# A minibinder at a tryptophan-lined site on structural protein P5

A tryptophan marks one end of the binding site on structural protein P5, in a surface that mixes hydrophobic side chains with many arginines and lysines. This account follows replacements in a 66-residue minibinder directed at that surface. All structures and effects came from computational prediction, with no laboratory measurement.

Target sequence: MSRGLANNNPGNIRRSKVRYKGEVQPSRDPSFKQFESPAWGYRAVFMLLHTYRVRHGLRTIREMISRWAPPSENHTEAYIRAVAADTGIGPDEALDTLDPATMVPVAAAISRVENGTVANPDEIRRGWELFTT

Starting binder: GAKDDTDAPKVELDASDFESEEDARLFKKRAKKNDYATIEEEDGIYYLVEINGEIYWVLFVDIEEQ

Structure prediction before any mutation:
């Protein structure tokens, strides 16, 4: 089991002052957030990507992944290509972060890259429901 | 893994920012119920709130809950 999945944090969101609903405090992981369930972890992924769009003007897979997994610590171009390939969305195509037909596949791709295993679609869908309510 | 970049502008709201004290209390109640994220600072807890398509960290000042 990957570190991210053990933390119910499929996006491997780092510890910070920001507290998401469903986050466990303190996290048992010294570097990464921990959530009560995978659904809460996916909700945080959706919320952070929506914040990227609304606050930072990031609109595409390339832009979002470049911030999510910057080249200083990651193989960012490979990550971008993997997400684009998994979703069938061009890496420079504008995303609607409030459209589940777009963002559920994007979150699944992020989870697969971060954790090395195919994401559970029921957990992602539950996370989307939490994000929208 | 991702860094948390919820670096939205901070604003303080009090009853004078609303048409009535009741409007202020209802707004605060909804923000706390729907809290997508929070930050605790020395002056209080800020709630992440989307207003007209823009995201803010909101501190509610002297607004009583029911």
């Amino acid at each position: 089991m990957s570190r991210g999945l053990a933390n119910n944090n499929p996006g491997n969101i780092r510890r910070s002052k920001v507290r998401y609903k469903g986050e466990v405090q303190p996290s048992r992981d010294p570097s990464f957030k921990q959530f009560e369930s995978p659904a809460w972890g996916y909700r945080a992924v959706f919320m952070l990507l929506h914040t990227y769009r609304v606050r930072h003007g990031l609109r595409t897979i390339r832009e979002m992944i470049s911030r999510w997994a910057p080249p200083s610590e990651n193989h960012t171009e490979a990550y971008i290509r993997a997400v684009a390939a998994d979703t069938g969305i061009g890496p420079d195509e504008a995303l609607d972060t409030l459209d589940p037909a777009t963002m559920v596949p994007v979150a699944a791709a992020i989870s697969r890259v971060e954790n090395g295993t195919v994401a559970n679609p029921d957990e992602i869908r539950r996370g989307w429901e939490l994000f929208t309510t | 893994g991702a860094k948390d970049d919820t670096d939205a502008p901070k604003v303080e709201l009090d009853a004078s920012d609303f048409e009535s004290e009741e409007d202020a209390r209802l707004f605060k109640k909804r923000a706390k119920k729907n809290d997508y994220a929070t930050i605790e600072e020395e002056d209080g807890i800020y709630y992440l709130v989307e207003i007209n398509g823009e995201i803010y960290w909101v501190l509610f000042v002297d607004i009583e809950e029911q």

In the starting model, the binder's N-terminal loop ran from the target's W68 past V18 and Y20 to R55. The binder's second strand paired with the backbone of target R19, while its later strands met target H50, T51 and V54.

## D4R + E54M + I55V

With D4R + E54M + I55V, the binder likely ranked far below the starting design, which was retained. Loop residue D4 had hydrogen-bonded to target S16 and Y20. On the fourth strand, I55 had rested against target T51 and V54, which E54 only grazed. The variant could not be placed reliably. A bulky cation near a basic surface and a shortened hydrophobic side chain were both plausible liabilities.

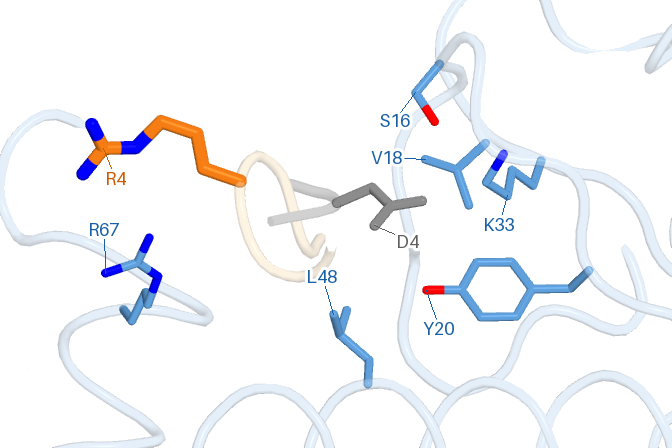
D4R laid onto the earlier pose near target S16, V18 and Y20, with the old side chain gray, the new one orange and target residues blue. Here and below, any dashes link polar atoms that lie close in one sampled model; the text follows the consensus of the predictions, so the two can differ.

## E50H

E50H was a predicted regression from the starting design. The third-strand glutamate had hydrogen-bonded to the target's H50, and with histidine in its place no dependable pose emerged. This suggested that the target's imidazole preferred a carboxylate partner.

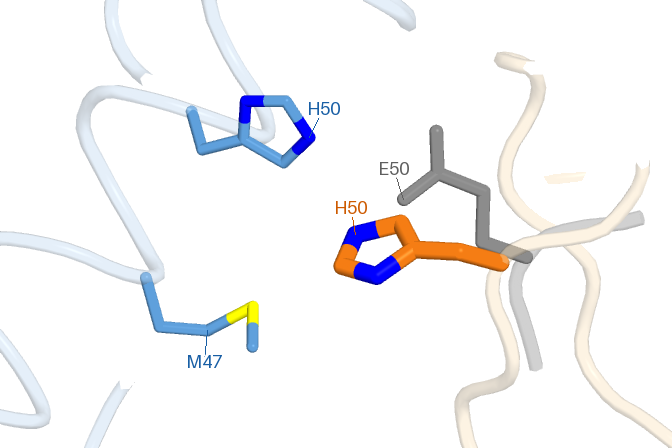
E50H beside target M47 and H50.

## G53E

For the binder in complex with the target, G53E was computed to be affinity-neutral and was not kept. Glycine and glutamate alike only brushed target V54, so this loop position appeared peripheral.

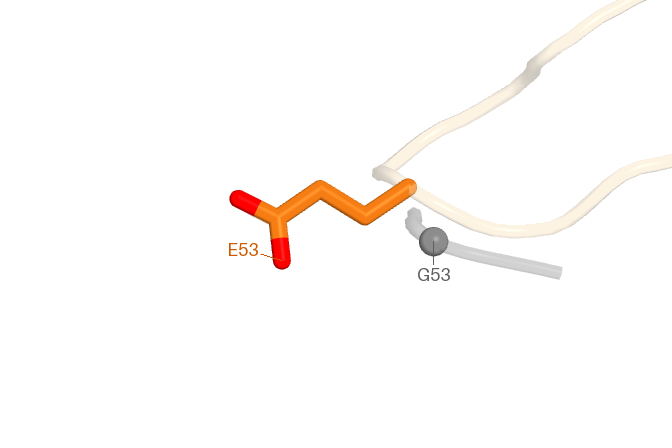
G53E, with no target residue close enough to be drawn.

## A2Y + A8Y + E54L

With A2Y + A8Y + E54L, the binder likely ranked below the starting design. A2 had lain against target W68 and made backbone hydrogen bonds with N12, R14 and W68. Binder A8 and E54 had only skimmed the target. The variant's placement was uncertain; tyrosine may have crowded position 2, but that replacement was not tested alone.

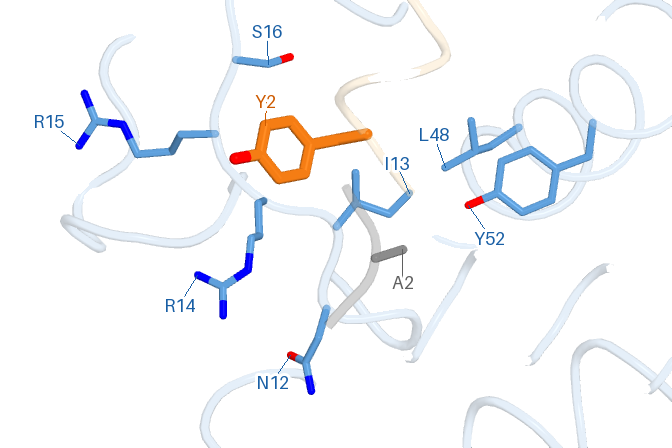
A2Y laid onto the earlier pose near target N12, I13, R14 and L48.

## D4P

D4P brought a predicted improvement and became the best design so far. Proline gave up the aspartate's hydrogen bonds but kept its packing on target S16, V18 and Y20 and added I13. Binder D7 gained a salt bridge to target R55, although A2 and Y36 lost backbone hydrogen bonds to target N12 and R43, respectively. A compact nonpolar ring apparently suited this hydrophobic patch and may also have stiffened the loop.

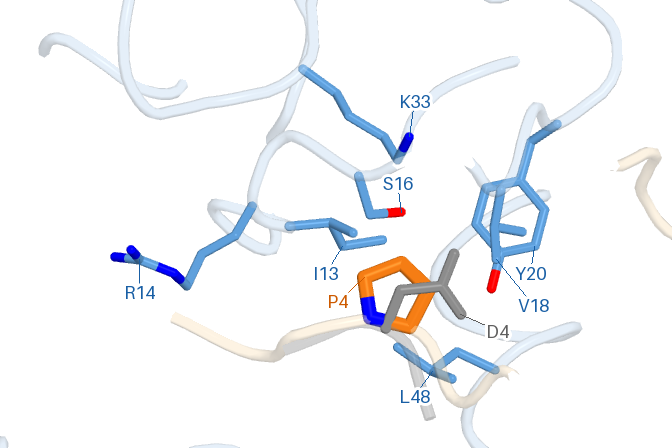
D4P among target I13, S16, V18 and Y20.

## D5E + Y36W + I39D

In the modelled complex, D5E + Y36W + I39D reduced affinity relative to the D4P design. E5 kept its bonds to target H56 and R67 and added packing on L48, T51 and Y52. On the second strand, W36 stayed on target M47 and gained a backbone hydrogen bond to R43, while D39 exchanged packing on target K17 for a salt bridge. Binder D7 lost its salt bridge. That loss, or a charge beside target V18, may have outweighed the gains.

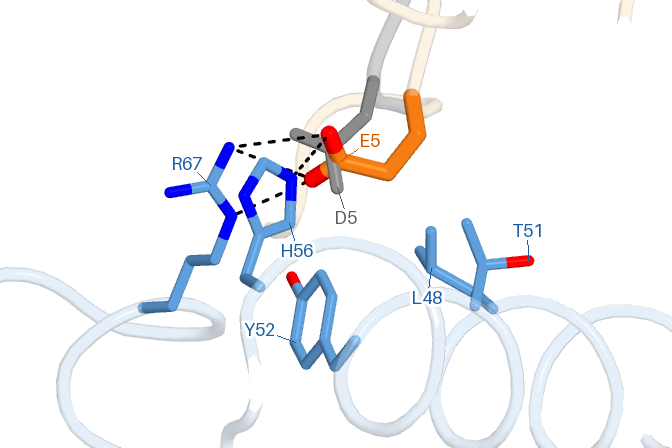
D5E near target L48, T51, Y52, H56 and R67.

## P9A

With P9A, the binder likely ranked below the D4P design. Both residues made only glancing contact with target R55. Binder A8 now leaned on that arginine, but D7's salt bridge disappeared, suggesting that proline had helped shape the loop.

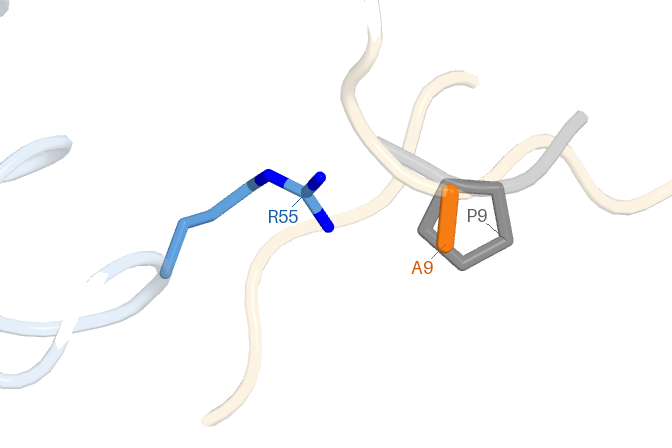
P9A beside target R55.

## A8D

A8D was a computed step down from the D4P design. The alanine had scarcely reached target R55, whereas aspartate packed against it and formed a salt bridge. Binder D7, however, lost both its salt bridge and its backbone hydrogen bond to R55, and P4 shifted from target S16 toward L48. The new acid seemed to compete with its neighbor.

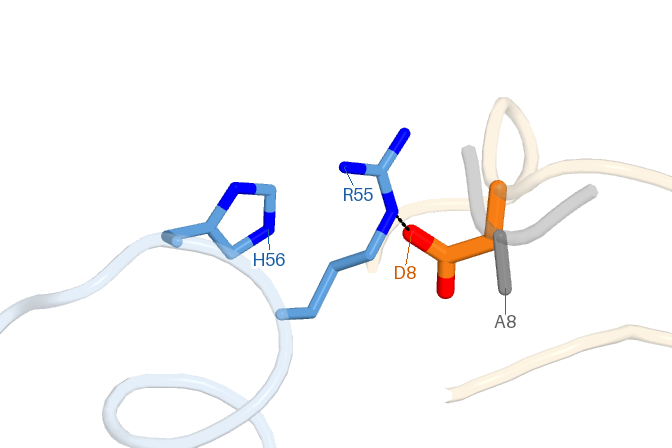
A8D near target R55 and H56.

## N34P + T38W

N34P + T38W was predicted to lower affinity, leaving the D4P design in place. Loop residue N34 had lightly touched target K21, R43 and T133; proline brushed only R43. W38 preserved the backbone pairing with target R19 and added packing on R19, Y20 and K21. Binder K33 lost its backbone hydrogen bond to K21 and D7 its salt bridge, so the added surface may have come at the cost of fit.

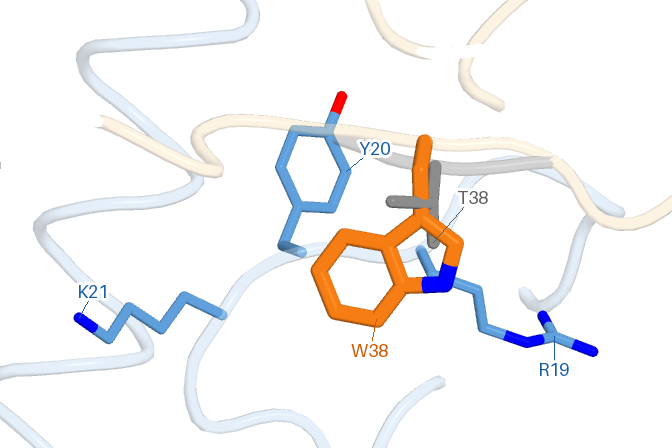
T38W against target R19, Y20 and K21.

## P4D + P9E

With P4D + P9E, the binder likely ranked far below the D4P design. The pair removed the ring lying on target I13, V18 and Y20 and the proline near R55, leaving no credible pose. Because the starting binder had docked with D4, the replacement at position 9 probably contributed.

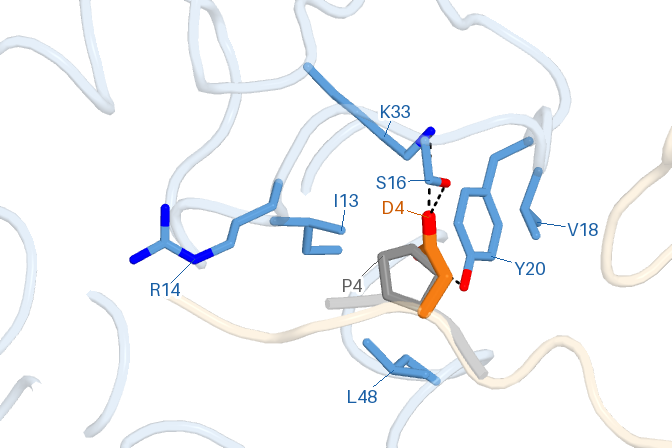
P4D near target I13, S16, V18 and Y20.

## A2P + K3E

A2P + K3E was a predicted advance and became the best design so far. P2 retained packing on target W68 and backbone pairing with R14. It lost the hydrogen bond to W68 but reached I13 and L48. E3 lay against target R14 as lysine had, without a salt bridge. Fuller hydrophobic packing and relief of charge repulsion could each have helped.

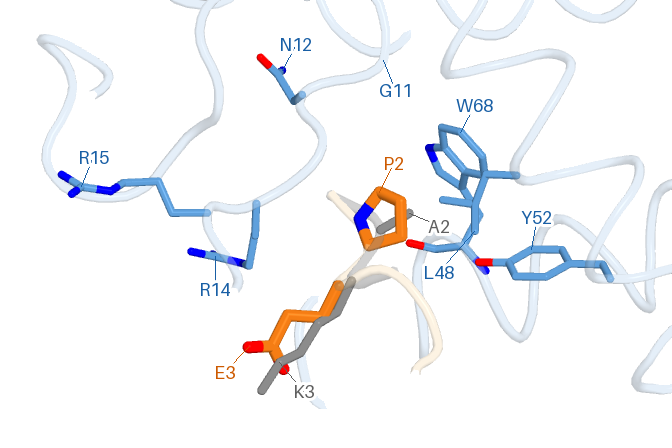
A2P + K3E near target R14, L48 and W68.

## T6V + D35Y + Y36E

In the complex, T6V + D35Y + Y36E was expected to weaken binding and was discarded. Loop position 6 remained marginal. Y35 merely packed on target K21, giving up a salt bridge there and a backbone hydrogen bond to R43. E36 stayed on target M47 and bonded to T51 and R55 but left H50. Binder E50 lost its hydrogen bond to H50, and D7 its backbone bond to R55. The new polar contacts apparently did not repay these losses.

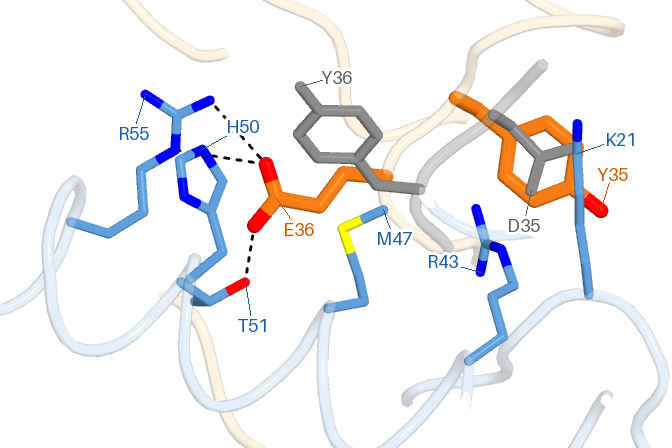
Y36E + D35Y near target K21, R43, M47, H50, T51 and R55.

## E3W + P4H + D35E

With E3W + P4H + D35E, the binder likely ranked far below the best design so far. E3 had rested on target R14, P4 on the hydrophobic patch, and D35 had paired with target K21. No trustworthy pose remained. Adjacent aromatic rings may have overfilled the loop's site, though the cause was not isolated.

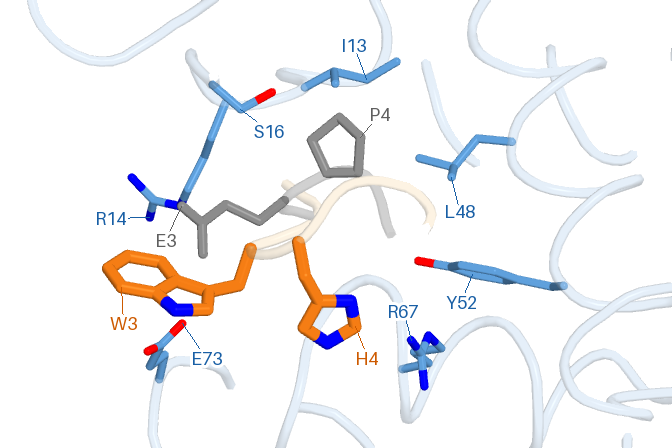
P4H + E3W near target I13, R14, S16 and L48.

## E3M + D7P

E3M + D7P was a large predicted regression and was dropped. E3 had contacted target R14, and D7's backbone had hydrogen-bonded to target R55. The variant had no well-defined placement. Proline restricts the backbone and lacks both an amide hydrogen and a charge, any of which could have mattered beside R55.

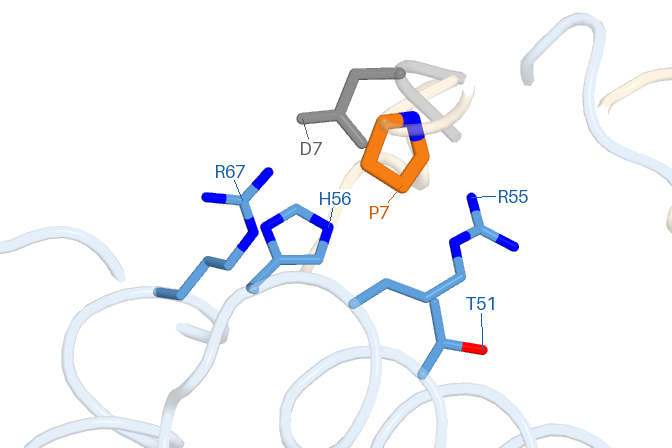
D7P near target T51, R55, H56 and R67.

## D14T + D35P + Y36L

For the complex, D14T + D35P + Y36L was predicted to be strongly affinity-enhancing and became the best design so far. Binder position 14 had no stable target contact before or after. P35 surrendered the salt bridge to target K21 but kept the backbone hydrogen bond to R43. L36 packed on target M47, no longer reaching H50. Binder N34 gained hydrogen bonds to target R43 and the backbone of F131. A firmer loop and a smaller hydrophobe may together have positioned that asparagine.

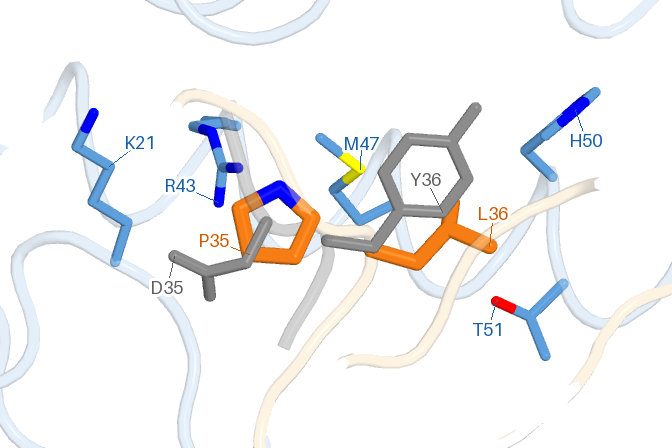
Y36L + D35P near target K21, R43, M47 and H50.

## G1M + P9D + L36E

With G1M + P9D + L36E, the binder likely ranked far below the best design so far. M1 added contacts with target N12, F32 and W68, while position 9 still only grazed target R55. E36 abandoned target M47 for salt bridges with K21 and R43. Binder D7's salt bridge and the hydrogen bonds from K33 to K21 and N34 to R43 were lost. The acid may have drawn these basic residues away from better partners.

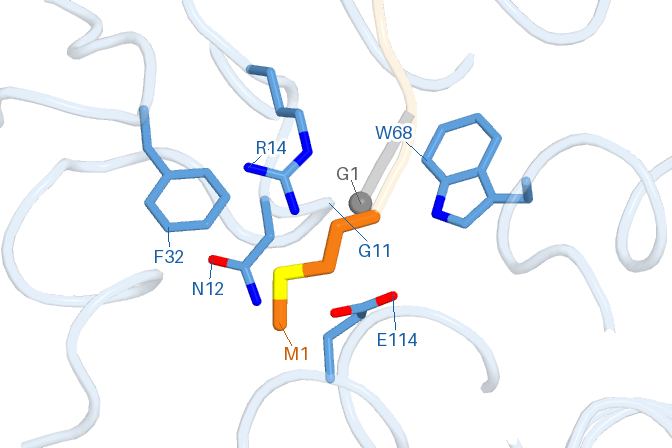
G1M near target N12, R14, F32 and W68.

## G1Q + E3I + E41F

G1Q + E3I + E41F brought essentially no predicted change and was not adopted. Q1 kept its backbone bond to target R14, packed on N12 and F32, and hydrogen-bonded to W68 and E114. I3 lay more closely on R14, but second-strand F41 lost the glutamate's salt bridge to target K17. Gains and losses may have cancelled, or each mattered little.

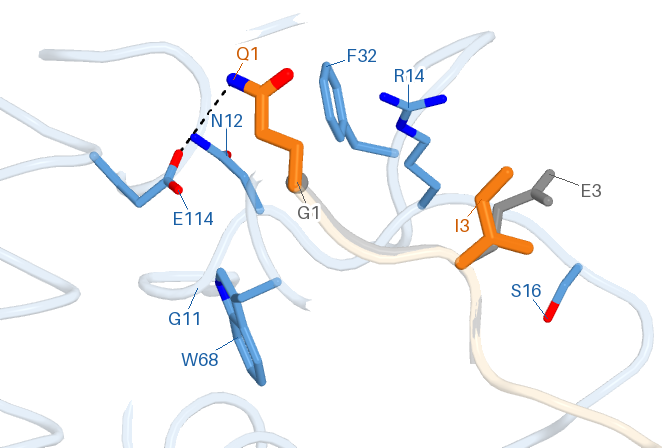
G1Q + E3I near target N12, R14, F32, W68 and E114.

## What the predictions favored

The best design overall carried A2P + K3E + D4P + D14T + D35P + Y36L. It was predicted to bind far better than the starting design, with a confidently modelled interface.

Final binder: GPEPDTDAPKVELTASDFESEEDARLFKKRAKKNPLATIEEEDGIYYLVEINGEIYWVLFVDIEEQ

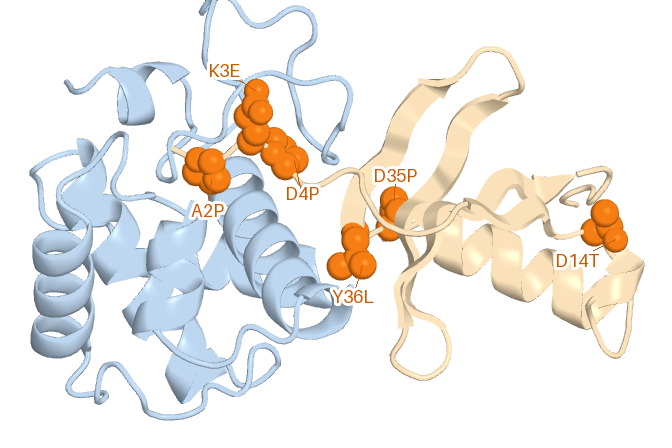
The final complex, with the target pale blue, the binder pale orange and side chains differing from the start as orange spheres.

The predictions favored compact nonpolar rings at binder positions 2 and 4, against target I13, L48, W68, V18 and Y20. Only D4P was shown to help on its own. They also favored keeping proline at 9 and acids at 5, 7 and 50, facing target R67, R55 and H50, respectively. N34, P35 and L36 supplied a polar side chain, a rigid bend and an aliphatic contact along target R43 and M47. Backbone pairing at T38 and hydrophobic packing by A37, I39, I55 and W57 completed the core.

Designs were predicted to fare worse with large side chains at 2 or 4, proline at 7 or glutamate at 36, although these were always tested with other replacements. An extra acid at 8 was unfavorable by itself. Even on this basic surface, the models argued against new salt bridges that displaced existing bonds.